The target is Regulation of enolase protein 1 from Saccharomyces cerevisiae: MVESKNTELSQGTWLNKPKSVFQEAGKVTLETDEKTDFWRETFYGFTRDSGHFLGVETGSAFTAQVRVQGSYESLYDQAGIMVRIDDGHWLKAGIEISDGHAMLSSVLTNGKSDWSTAVYGGNARDFWLRVTVEKGVLRIQVSSDKKTWPLVRLAPFPTSDHYLVGPMACTPERGGLKVTFSEWSLTAPLGKALHDLS

The starting design is a 76-residue minibinder: QSEAEVRALIRQLQEGIAALERDLARLQAELAQLEAAGAPGAEIERVKAQIKVVKRMLSIGRNQLEEKQEQLRQMQ

The predicted pose of the binder on its target:
Amino acid sequence: MVESKNTELSQGTWLNKPKSVFQEAGKVTLETDEKTDFWRETFYGFTRDSGHFLGVETGSAFTAQVRVQGSYESLYDQAGIMVRIDDGHWLKAGIEISDGHAMLSSVLTNGKSDWSTAVYGGNARDFWLRVTVEKGVLRIQVSSDKKTWPLVRLAPFPTSDHYLVGPMACTPERGGLKVTFSEWSLTAPLGKALHDLS
Amino acid sequence: QSEAEVRALIRQLQEGIAALERDLARLQAELAQLEAAGAPGAEIERVKAQIKVVKRMLSIGRNQLEEKQEQLRQMQ
Repeated sequence: MVESKNTELSQGTWLNKPKSVFQEAGKVTLETDEKTDFWRETFYGFTRDSGHFLGVETGSAFTAQVRVQGSYESLYDQAGIMVRIDDGHWLKAGIEISDGHAMLSSVLTNGKSDWSTAVYGGNARDFWLRVTVEKGVLRIQVSSDKKTWPLVRLAPFPTSDHYLVGPMACTPERGGLKVTFSEWSLTAPLGKALHDLS
Repeated sequence: QSEAEVRALIRQLQEGIAALERDLARLQAELAQLEAAGAPGAEIERVKAQIKVVKRMLSIGRNQLEEKQEQLRQMQ
């Protein structure tokens, strides 16, 4: 079992730090900057690496978990979690607003972005995300009650001695989305079978 | 990144955006035709989904173009 060295959000490093951010013990509240996004190349060659990400260092395997409370109002407002090796190898996952619907969205980038989206039936303004990376596999789970963790996505992901993982937020069409991230945990992988949704 | 490279990228972005704008216009016309004809709901939703994708990609591309145009201004 590989344990992360330093698990607190206060130990994280910002990629594109928001102009408005407040950090206190166990909680990070931010307001997004204008026209922020993460995307790489797919179909049209467009690339954005301007989204907000607070990256906590971890080793080669981990489970990260966070509570996300977002006040979404505009098209494409996003909040969730990111796992990142570098600008060409990352995951973002969470809520994205599309045409008045809260979508459970993930973009997996291994050179180019691979986008998956589905309507989220839970409370988009208050939910939990869990991401596990181990032995070249990335597992994304969501929860509305912190008890049951349905699988959102299972995908190959590059092995690395180190990853960055943490809160992510973007607003491609505006600024000023307020998001609070809390109940953060970063541990060794939980070791649960794929069908064990606890 | 040189000024010439940034100018070339801007042209590339403008071409991609223009192509997406043509795709959007075509899809919006198709949607209008389907709605006027009383087409099945599934067909209408399929075209709406395509429109959503094109609009999302336009958002990405237009924002990158703005970023690169600002970068070019700062080089001058």

The site combines aromatic target residues (Trp39, Tyr44, Phe46, Tyr76, Trp115) with charged ones (Lys35, Asp37, Arg48, Glu96, Asp99, Glu173). The binder's first helix rests against the target's Tyr44 and Phe46, while its second supplies most of the contacts.

Every structure and outcome here is a computational prediction, not a laboratory measurement. Each step changes the best binder so far, the incumbent, and is compared with it.

Do Val53Tyr, Arg56Tyr and Ser59Tyr, all in the second helix, damage binding?

Result: They do; predicted binding suffers. Binder Arg56 gives up salt bridges to target Asp37 and Glu96, and its replacement lies against Lys35. Binder Tyr59 finds no lasting partner, while Tyr53 reaches target Glu173. The binder shifts, and its new contacts apparently cannot repay the lost polar network.

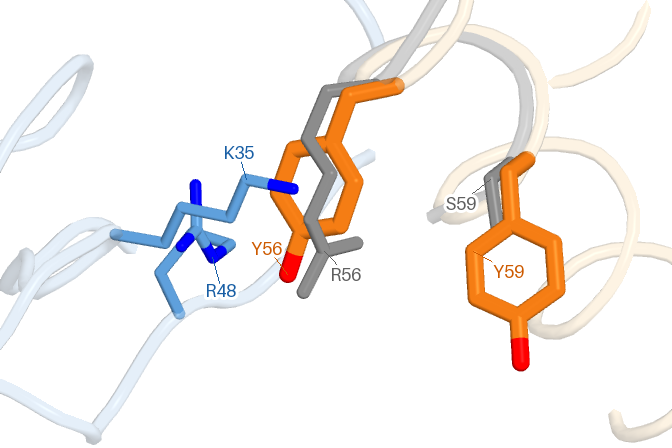
Arg56Tyr and Ser59Tyr near target Lys35 and Arg48, with the old binder overlaid on the new pose, old side chains gray, new ones orange and target residues blue. The close-ups each come from a single predicted structure, whose polar contacts are dashed; only those that persist from model to model count as bonds in the text.

Should a variant with Met57Val, Ile60Tyr and Glu66Tyr bind worse than the incumbent?

Result: Yes, it is predicted to bind far worse. In the incumbent, Met57 and Ile60 cover the aromatic patch around target Trp39, and Glu66 pairs with target Lys35. The variant cannot be placed reliably, so no new contacts explain the loss, though a short valine may cover that patch poorly.

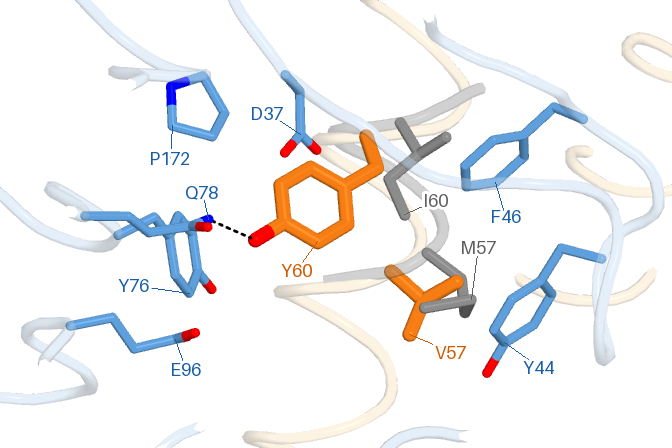
Ile60Tyr and Met57Val, with target residues including Asp37, Tyr44, Phe46 and Tyr76.

Is Gln64Glu predicted to strengthen or weaken binding?

Result: Neither; predicted binding stays about the same, and the incumbent stands. Glutamate has nearly the shape of glutamine, and likewise touches target Phe46 and Thr47 and hydrogen-bonds to the Thr47 backbone.

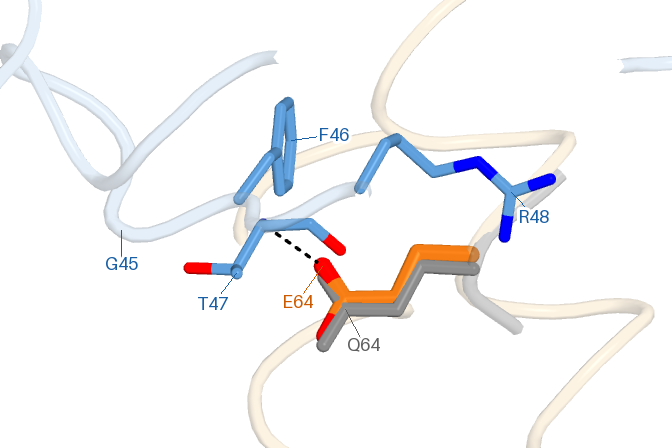
Gln64Glu beside target Gly45, Phe46, Thr47 and Arg48.

Is there any binding penalty from Ile60Glu with Gly61Val?

Result: Yes, a large predicted penalty. The binder adopts a different pose, with position 60 leaving target Trp39 and Phe46 for a salt bridge with Arg84. A carboxylate probably suits the aromatic patch poorly, and valine may crowd the spot where glycine grazes Phe46, but the two effects cannot be separated.

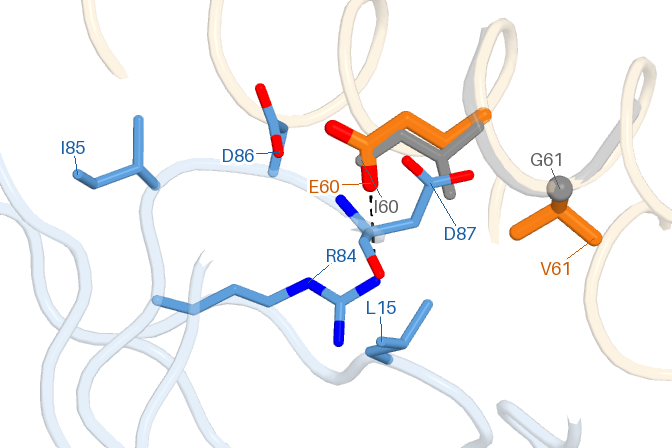
Ile60Glu and Gly61Val near target Leu15, Arg84 and Asp87, with the old binder overlaid on the new pose.

Do Ile17Met, Lys52Asp and Val53Met harm binding?

Result: They do; modelled binding weakens. Binder Met17, in the first helix, keeps the contact with target Phe46, and Met53 settles against target Trp115. Position 52, however, trades a salt bridge with target Asp99 for two neighboring negative charges. Repulsion is a plausible cause, although this change is not tested alone.

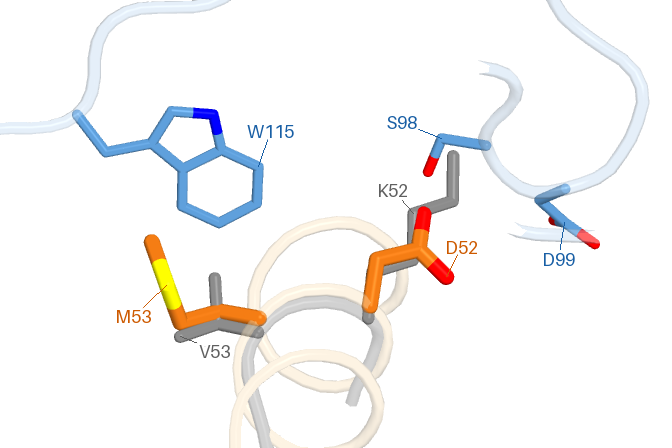
Lys52Asp and Val53Met with target Ser98, Asp99 and Trp115.

Should we expect Ile60Phe to bind worse than the incumbent, which is still the starting design?

Result: No, it is expected to bind slightly better, and it becomes the incumbent. Phenylalanine keeps the contacts with target Trp39 and Phe46 and also reaches Asp37 and Arg48. The broader ring seems to fill this space more fully.

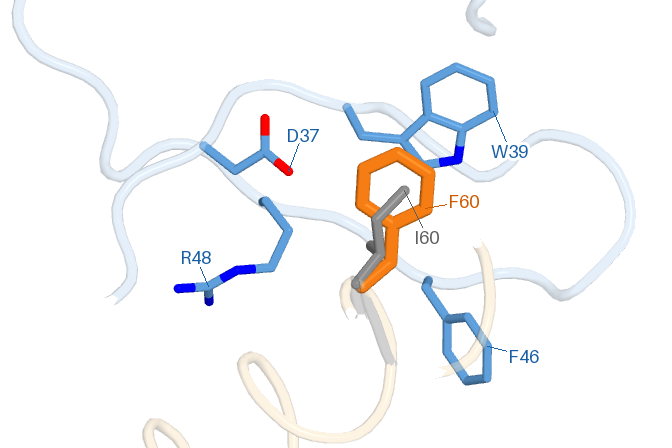
Ile60Phe among target Asp37, Trp39, Phe46 and Arg48.

Do Ser59Glu and Asn63Ala together strengthen or weaken binding?

Result: They are predicted to weaken it greatly, leaving no trustworthy pose. The incumbent's Ser59 hydrogen-bonds to target Glu173, which a glutamate could repel. Its Asn63 hydrogen-bonds to the backbone of target Pro172, which an alanine side chain cannot do. Either change could be responsible.

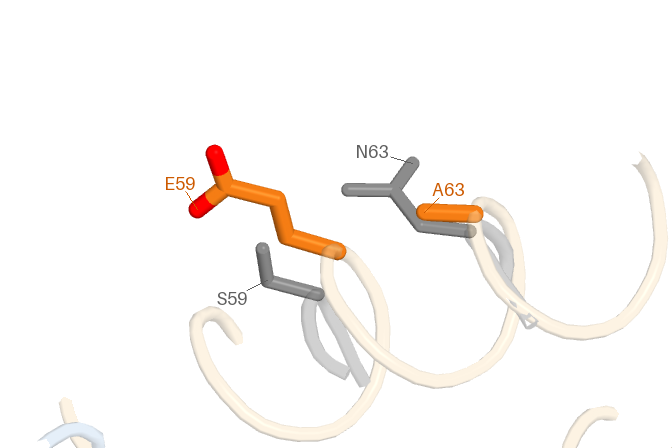
Asn63Ala and Ser59Glu, with the old binder overlaid on the new pose.

Does Asn63Gln alone carry a penalty?

Result: Yes, the computed penalty is large. Binder Asn63 fits against target Lys35 and Arg48 while bonding to Pro172, whereas the variant has no dependable placement. Glutamine offers the same amide one carbon farther out, which suggests that reach matters here as well as chemistry.

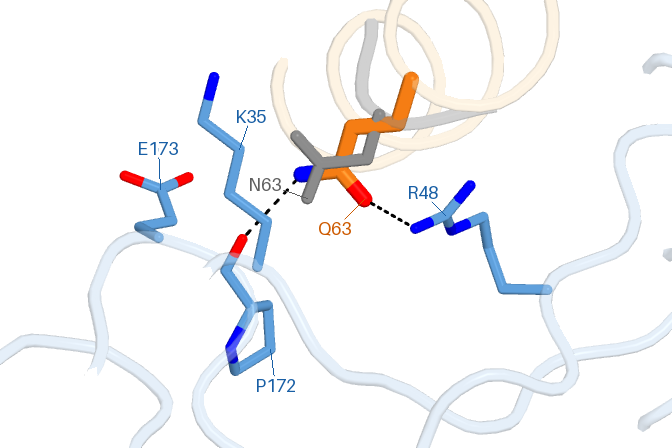
Asn63Gln with target Lys35, Arg48, Pro172 and Glu173.

Do Lys52Asn and Glu66Trp damage binding?

Result: They don't; predicted binding improves, and both join Phe60 in the incumbent. Binder Asn52 only brushes target Tyr76 and Asp99, and Trp66 lies against target Lys35. The former salt bridges to Asp99 and Lys35 thus appear dispensable. A broad ring along the lysine may compensate, but neither change can claim the credit alone.

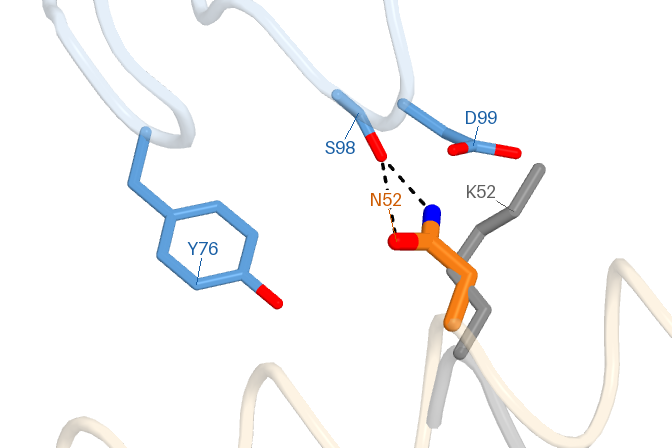
Lys52Asn near target Tyr76, Ser98 and Asp99.

Should the variant with Arg56Trp and Ser59Val bind worse than this incumbent?

Result: Yes, far worse in the prediction, with no reliable pose to inspect. Tryptophan cannot reproduce arginine's salt bridges to target Asp37 and Glu96, and valine lacks serine's hydroxyl for Glu173. As in the first step, the acidic residues seem to need these partners, though their separate contributions remain unknown.

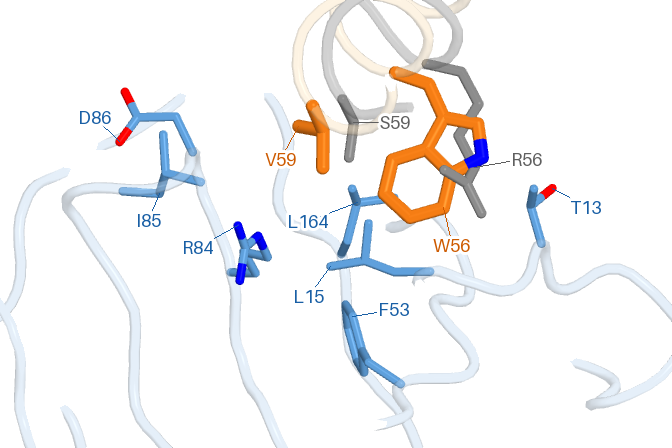
Arg56Trp and Ser59Val with target residues including Leu15, Phe53 and Arg84, the old binder overlaid on the new pose.

Does Gln64Glu strengthen or weaken binding when made on the present incumbent?

Result: Neither; computed binding is about level, and the change is not kept. Position 64 loses its packing against target Thr47 but retains the hydrogen bond to that residue's backbone, perhaps the more important interaction.

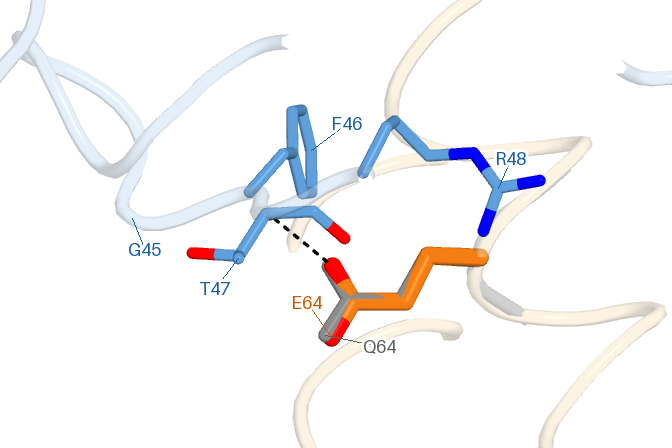
Gln64Glu alongside target Gly45, Phe46, Thr47 and Arg48.

Is there a penalty for combining Leu9Arg, Met57Phe and Gln64Glu?

Result: None; they bring a predicted gain, and all three enter the incumbent. In the first helix, Arg9 hydrogen-bonds to the backbone of target Gly45, where leucine has no consistent contact. Binder Phe57 keeps methionine's contacts with target Trp39 and Tyr44 but loses Trp115, and Glu64 still holds target Thr47. Since Gln64Glu alone is neutral, the gain probably involves the new hydrogen bond, the aromatic packing, or both.

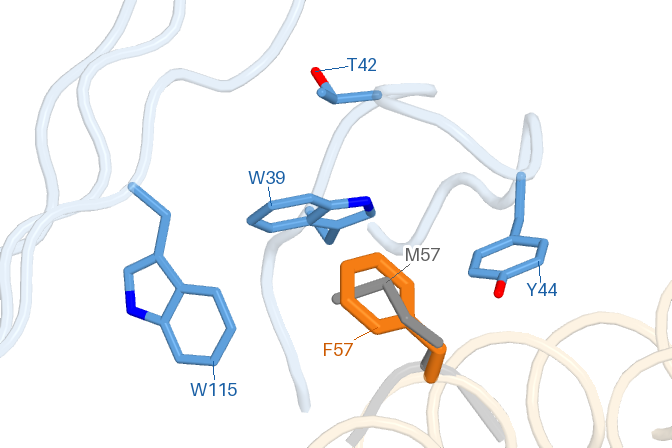
Met57Phe with target Trp39, Thr42, Tyr44 and Trp115.

Does Phe60Trp hurt binding?

Result: It doesn't; predicted binding is stable, and Phe60 stays. Tryptophan keeps phenylalanine's partners, adds a hydrogen bond to target Asp37 and reaches Trp115. Meanwhile binder Asn52 loses the hydrogen bond it makes to target Ser98 in the incumbent. Extra local contacts need not improve the whole design.

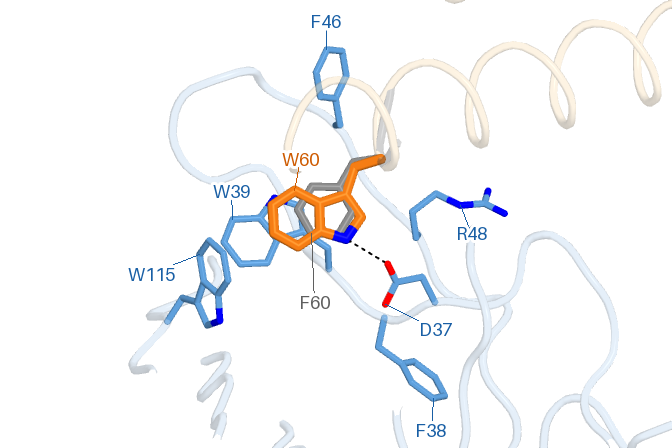
Phe60Trp among target Asp37, Trp39, Phe46, Arg48 and Trp115.

Should Asn52Ser bind worse than the incumbent?

Result: No, it is expected to bind about the same, so Asn52 remains. Asparagine hydrogen-bonds to target Ser98 and touches Asp99, while serine hydrogen-bonds to both. Either small, neutral polar residue appears adequate.

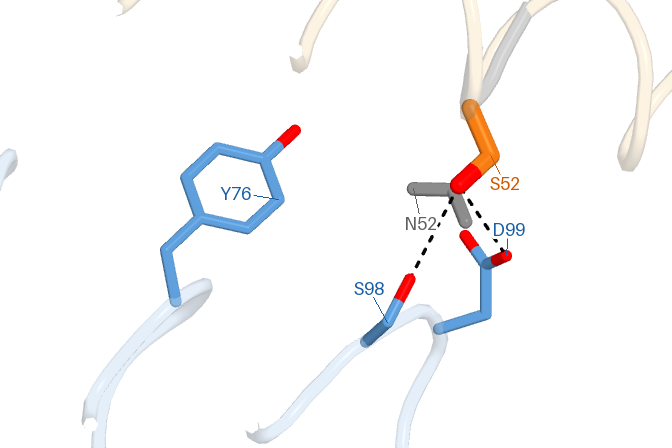
Asn52Ser beside target Tyr76, Ser98 and Asp99.

Are Gly61Met and Glu64Asp predicted to strengthen or weaken binding?

Result: They are predicted to weaken it sharply, and the binder's placement becomes uncertain. Methionine adds bulk where Gly61 skims target Phe46, and the shorter aspartate may fail to reach the Thr47 backbone. Either explanation is possible.

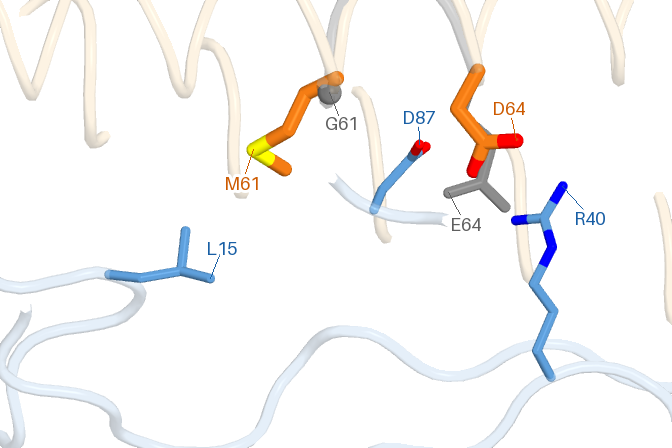
Glu64Asp and Gly61Met with target Leu15, Arg40 and Asp87, the old binder overlaid on the new pose.

The best design overall carries Leu9Arg, Lys52Asn, Met57Phe, Ile60Phe, Gln64Glu and Glu66Trp. Its interface is modelled with confidence, and it is predicted to bind far better than the start: QSEAEVRARIRQLQEGIAALERDLARLQAELAQLEAAGAPGAEIERVKAQINVVKRFLSFGRNELWEKQEQLRQMQ

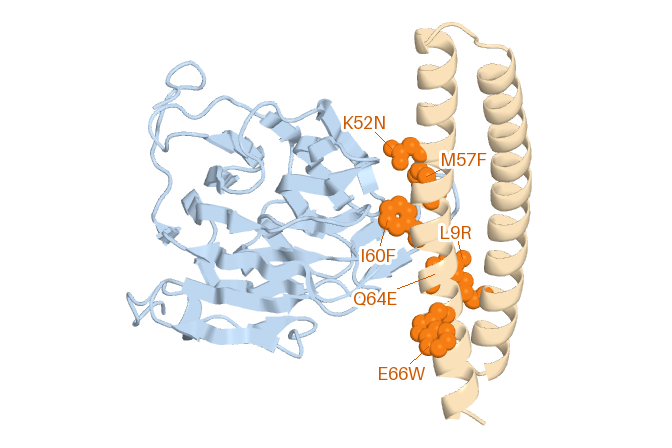
The whole final complex, with the target pale blue, the binder pale orange and side chains that differ from the start as orange spheres.

What, then, does this target want? The predictions favor hydrophobic cover for its Trp39, Tyr44 and Phe46, supplied by binder Leu13, Leu20, Phe57 and a phenylalanine or tryptophan at 60. Around that core, they favor well-placed polar groups: Arg56 for target Asp37 and Glu96, Ser59 for target Glu173, Asn63 for the target's Pro172 backbone, and glutamine or glutamate at 64 for its Thr47 backbone. Binder Arg9, Trp66 and a neutral polar residue at 52 belong to favorable combinations, while Glu67 pairs with target Arg48 but is untested.

The clearest thing to avoid is lengthening binder Asn63. On the evidence of combined changes, the predictions also disfavor acids at binder positions 52, 59 or 60, bulk at 61, shorter side chains at 57 or 64, and aromatic replacements for Arg56.